The target was a PH domain-containing protein from Digenea.

Target sequence: MQKSIRANEHQLYYLVNKARENGLAKLSGNLWKRSLDTGKWQLRYFILYQNLLFYFDGERAERPSGVIFLESSYCEPNVNLKSGRDDKTGGQQGNYFTISYRKEGVRQYDLRADTEEECFMWVDAINGASMRLPHQCPLTT

Starting nanobody (VHH), numbered sequentially along the chain: QVQLVESGGGLVQPGRSLRLSCAASGYSLKYLNVAWYRQAPGKQRELVASIIHNGSANYADSVKGRFTISRDNGKNTVYLQMNSLKPEDTAVYYCNVPAFDYWGQGTQVTVSS

Here is the predicted structure of the unmutated complex.
């Protein structure tokens, strides 16, 4: 049990290094993320790589604070104004979105961009990444 | 509908320069990562350069110091400046938006005497 946990952590660290060094990240940038433990909004640096969404305490942090597995997820803008009223960091209507899963008991992620345009872009990219497309090659698409 | 259009390819002699453009329509590149790939006949497609939203760039070892990727968000365009071109740079060059797996049609670059 302990060895398999450490192996998985090293595998994730390896993938993070590949995403940063190879320039293969689908998308990267800062987003505000609501903490599950405290309910407070925290600024995190995100890297979307394949169907994984890594987040870090800052752009230069080498170790991720967490990883979101996007397989079978869905991402949608949060149009409910009530979700923004707990945010004391200055979020605006239209900037919030969630990552959810159809399977019950799986954690939901509440996120916010700085603008509505950026929010829609992240929603589109995350939904695209949640689908596995091994055949998407310039010669075949 | 999103379209990526590459331009600027052509036939040039070794040691010369070309500047490729990737113009996007239907979607803003402002927040997106953009990459240039190339594919020579009989070879697999390879990453040449990439640029993220804040302008930070990465390059394949084979082109470092010779190629420069840049972005102009006002024109919704990404550029690849290719200096000191060599015959091994001969390929079709493709612009790619990894977030959505968008690809252009490609532009041919041929480096030959």

All structures and effects described here were computed, and none was confirmed by experiment.

The first round tested N33S in CDR1, which was predicted to be deleterious. Asn33 had formed a hydrogen bond to the backbone of target Ala25, whereas the serine variant could not be placed reliably on the target. Serine is also polar, but may have been too short to make that bond.

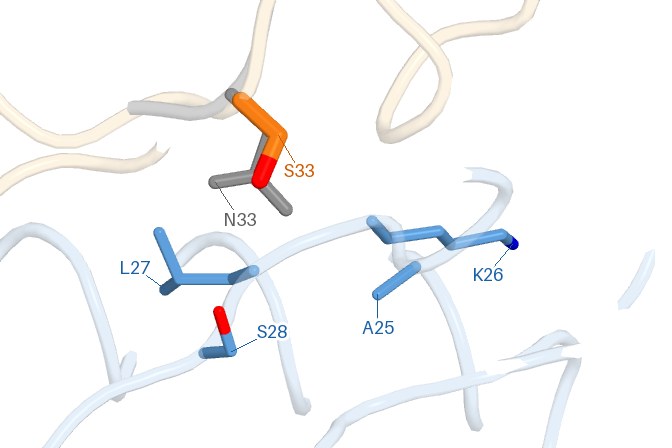
N33S near target Ala25, Lys26 and Leu27, with the old side chain in gray, the new one in orange and target residues in blue. The close-ups each come from a single predicted structure, whose polar contacts are dashed; the text counts only contacts that most of the models share.

L32V, also in CDR1, came out behind the starting design in the prediction. Leu32 had rested against target Met121, in a helix, and with valine the docking became uncertain. The shorter, β-branched side chain possibly fell short of this hydrophobic partner.

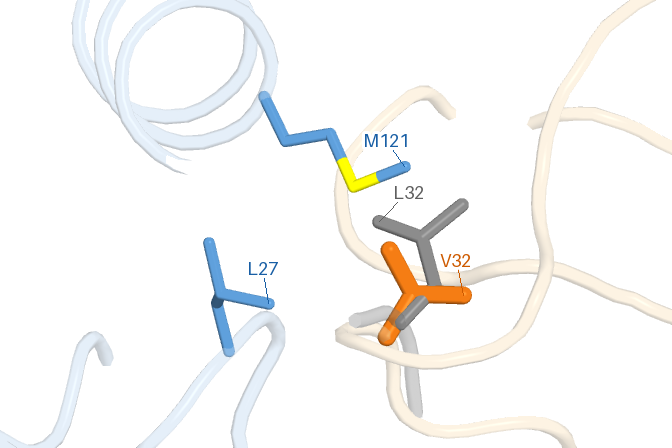
L32V with target Leu27 and Met121.

With D101Y in CDR3, the nanobody was predicted to bind more weakly. Asp101 had only grazed target Gln136, yet the tyrosine variant had no dependable binding mode. So marginal a contact did not explain the result.

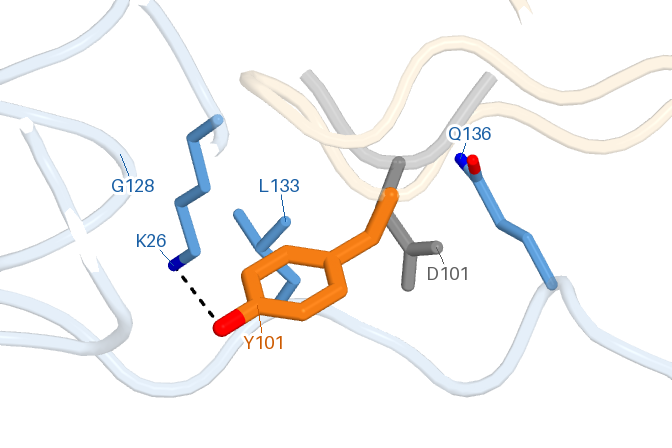
D101Y with target Lys26, Leu133 and Gln136.

The CDR3 replacement F100Y was predicted to bind worse than the starting design. Phe100 had lain against Asp124 and Ala125 on a target helix, and adding a hydroxyl left the complex poorly defined. The site may have lacked room or a bonding partner for that polar group.

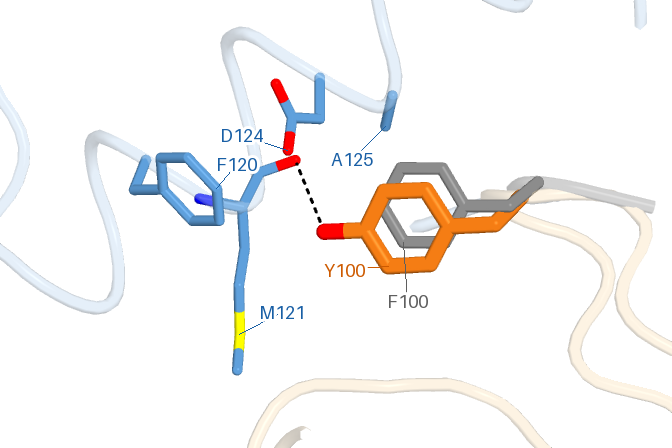
F100Y with target Met121, Asp124 and Ala125.

Y31K in CDR1 was predicted to be beneficial and was carried forward. Tyr31 had hydrogen-bonded to target Thr115 and touched Glu117, Glu118 and Met121, of which lysine kept only Met121. Elsewhere, binder Asn58 gained contact with target Glu21 and a hydrogen bond to the backbone of Arg20. A positive charge plausibly suited the acidic helix near position 31, although no salt bridge appeared at this stage.

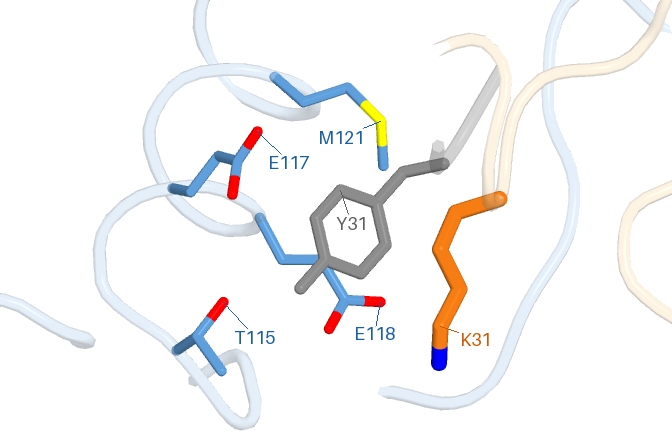
Y31K with target Thr115, Glu117, Glu118 and Met121.

Adding D101H to the Lys31 design was predicted to be strongly deleterious. Asp101 had no persistent partner on the target in that design, but the histidine variant could not be docked with confidence. Direct contacts did not account for the loss, which may have involved the negative charge or the shape of CDR3.

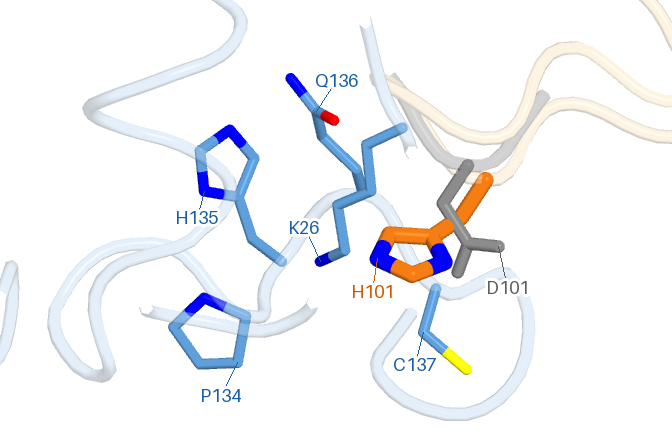
D101H with target Lys26, His135 and Gln136.

N33S, now combined with Lys31, came out far behind the best design so far in the prediction. Asn33 had still been bonded to the backbone of target Ala25, and serine again left the nanobody's position unresolved. The asparagine amide appeared to serve as an anchor.

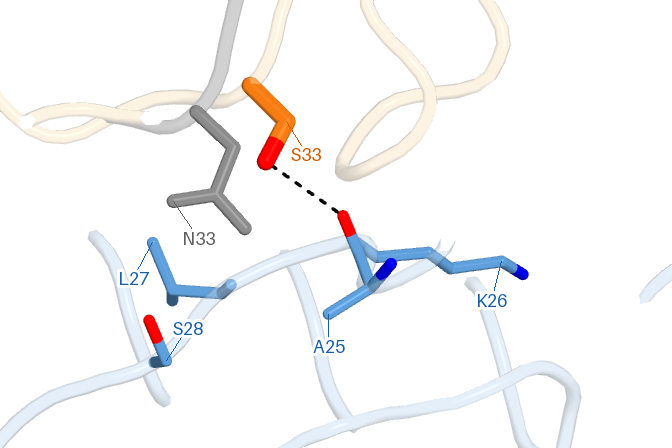
N33S in the Lys31 design, with target Ala25, Lys26 and Leu27.

In CDR2, N58D was predicted to be neutral and was not retained. Asn58 had bonded to the backbone of target Arg20 and touched Glu21, while aspartate lay against Asn22 instead. The lack of an effect suggested that the hydrogen bond contributed little.

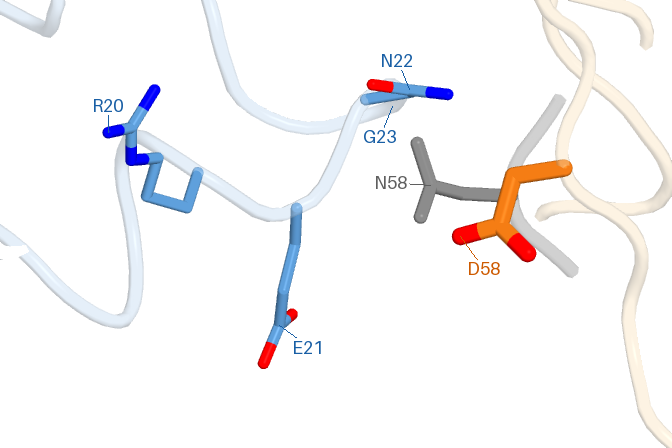
N58D with target Arg20, Glu21 and Asn22.

The N58Y variant was predicted to bind more tightly and became the best design so far. Like asparagine, tyrosine bonded to the backbone of target Arg20, but its contacts extended beyond Glu21 to cover Arg20, Asn22 and Gly23, where a helix gives way to a loop. A broad, flat ring probably suited this stretch, in which glycine leaves the backbone accessible.

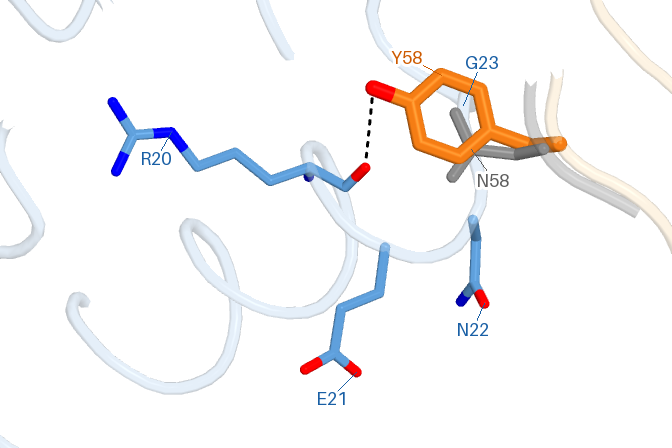
N58Y with target Arg20, Glu21, Asn22 and Gly23.

P98L in CDR3 came out ahead in the prediction and was kept alongside Lys31 and Tyr58. Pro98 had touched target Lys26, and leucine reached Leu24 as well. Binder Asn33 and Ala99 gained contacts with target Lys26 and Leu27, respectively, while Tyr58 lost its hydrogen bond to Arg20. The benefit may have come from added hydrophobic contact, or from CDR3 settling against the target strand once freed of proline's constraint.

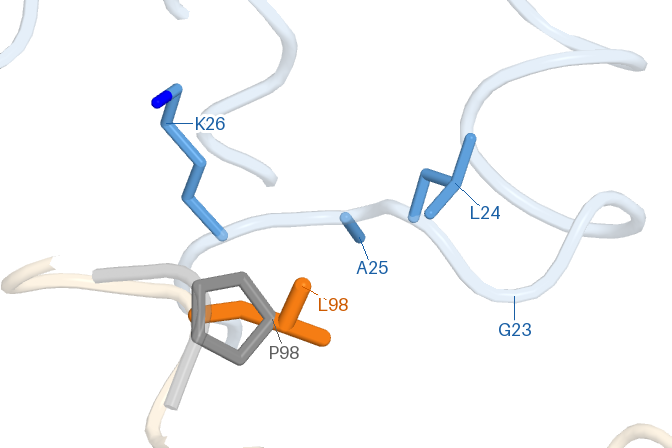
P98L with target Leu24, Ala25 and Lys26.

The reversion Y58N was predicted to bind worse than the best design so far. Tyr58 had covered target Asn22 and Gly23, whereas asparagine touched Gly23 and bonded to the backbone of Glu21. Binder Phe100 also lost contact with target Met121. Coverage by the ring appeared to matter more than a hydrogen bond at this position.

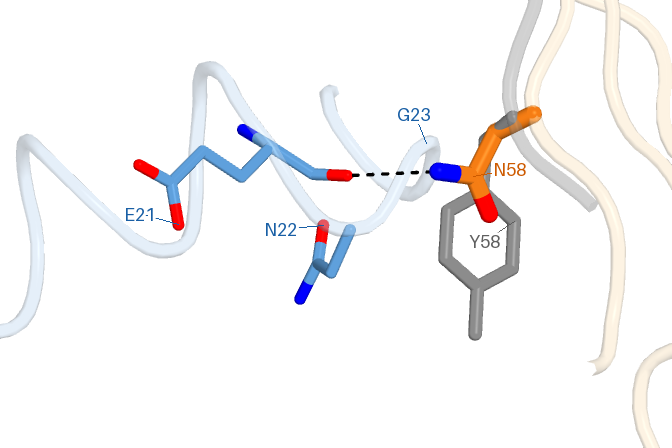
Y58N with target Glu21, Asn22 and Gly23.

For S28R in CDR1, the prediction showed essentially no change, and serine was kept. Both side chains merely brushed target Glu117. Arginine formed no salt bridge with it, consistent with a position at the rim of the interface.

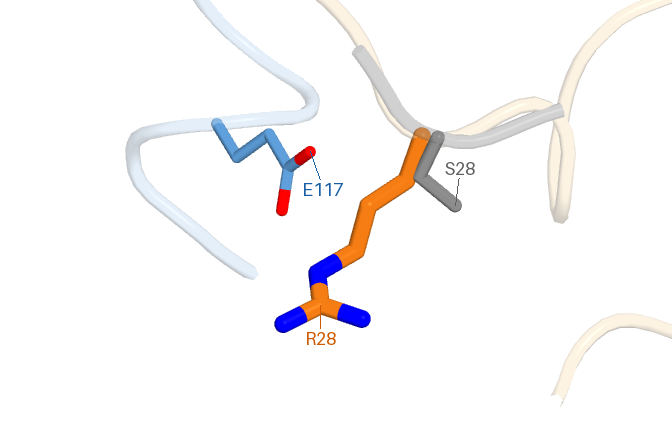
S28R with target Glu117.

Y58R was predicted to be deleterious. Arginine retained tyrosine's contact with target Asn22 and bonded to the backbone of Glu21, but gave up Gly23. Binder Ser50 gained a bond to the Asn22 backbone, and His53 and Leu98 gained contacts with target Tyr45 and Ala25. However, binder Asn33, Ala99 and Phe100 lost their respective contacts with target Lys26, Leu27 and Met121. The long, flexible side chain seemed to shift the nanobody away from the fit it had with the aromatic ring.

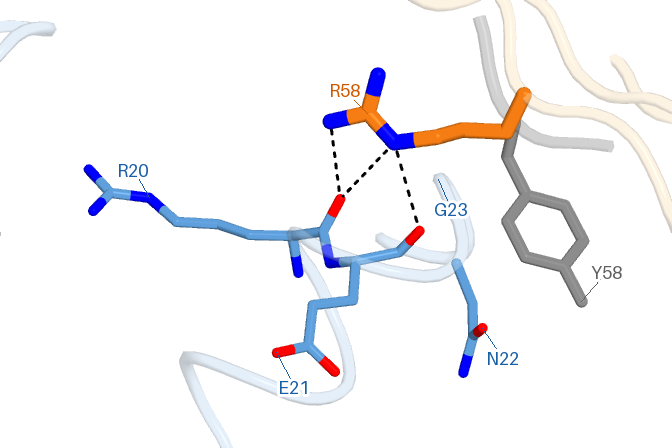
Y58R with target Glu21, Asn22 and Gly23.

When D101Y was introduced into the design carrying Lys31, Tyr58 and Leu98, it was predicted to bind much more weakly. In this background, Asp101 lay against target Arg132 and formed a salt bridge with it. Tyrosine instead hydrogen-bonded to target Lys26 and touched Pro138 and Leu139, and binder Tyr27 gained contact with target Met121. These contacts apparently did not make up for the charge pair, although its loss could not explain the earlier results at this position, where no such pair had been seen.

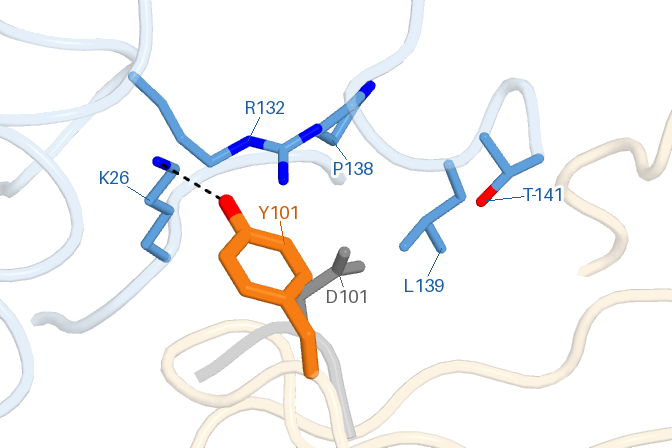
D101Y with target Lys26, Arg132, Pro138 and Leu139.

N33S in the same background fell far behind in the prediction. Asn33 had both bonded to the backbone of target Ala25 and touched Lys26, and the serine variant once more had no well-defined placement. The replacements retained elsewhere did not appear to relieve the dependence on asparagine.

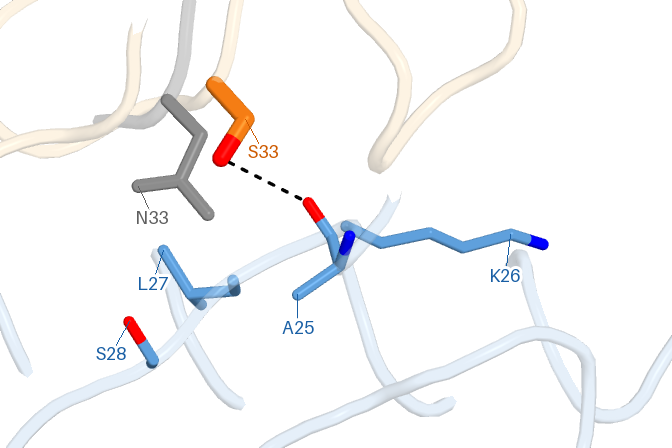
N33S in the design with Lys31, Tyr58 and Leu98, shown with target Ala25, Lys26 and Leu27.

The best design overall carried Y31K+N58Y+P98L. It was predicted to bind far better than the starting nanobody, and its interface was modelled with confidence.

Final sequence: QVQLVESGGGLVQPGRSLRLSCAASGYSLKKLNVAWYRQAPGKQRELVASIIHNGSAYYADSVKGRFTISRDNGKNTVYLQMNSLKPEDTAVYYCNVLAFDYWGQGTQVTVSS

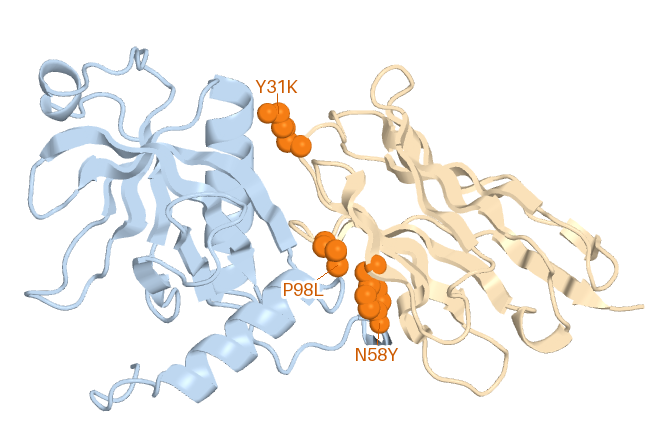
The whole final complex, with the target in pale blue, the binder in pale orange and the side chains that differ from the start as orange spheres.

Overall, the predictions favored a binder that followed the target's loop and strand from Asn22 to Ser28 while gripping the helix around Met121. Along the loop and strand, they favored an aromatic ring at binder position 58 over Asn22 and Gly23, a hydrophobic leucine at 98 against Leu24 and Lys26, and asparagine at 33 bonded to the Ala25 backbone. On the helix, they favored nonpolar Leu32 and Phe100, together with a positive Lys31, which formed a salt bridge with target Glu118 in the final model. An acidic Asp101 paired with target Arg132.

Other contacts were present but were not tested by replacement. Binder Ser50 and Ala99 bonded to the backbone of target Gly23 and Lys26, and His53 and Asn54 bonded to target Tyr45 and Glu59. From the framework, Leu47 met target Gly23 and Leu24, Arg45 met Leu139, and Trp103 met Pro138.

The predictions disfavored shortening Leu32 to valine or Asn33 to serine, adding a hydroxyl to Phe100, exchanging Asp101 for tyrosine or histidine, and trading Tyr58 for asparagine or arginine. A positive charge at the peripheral binder position 28 offered no predicted advantage.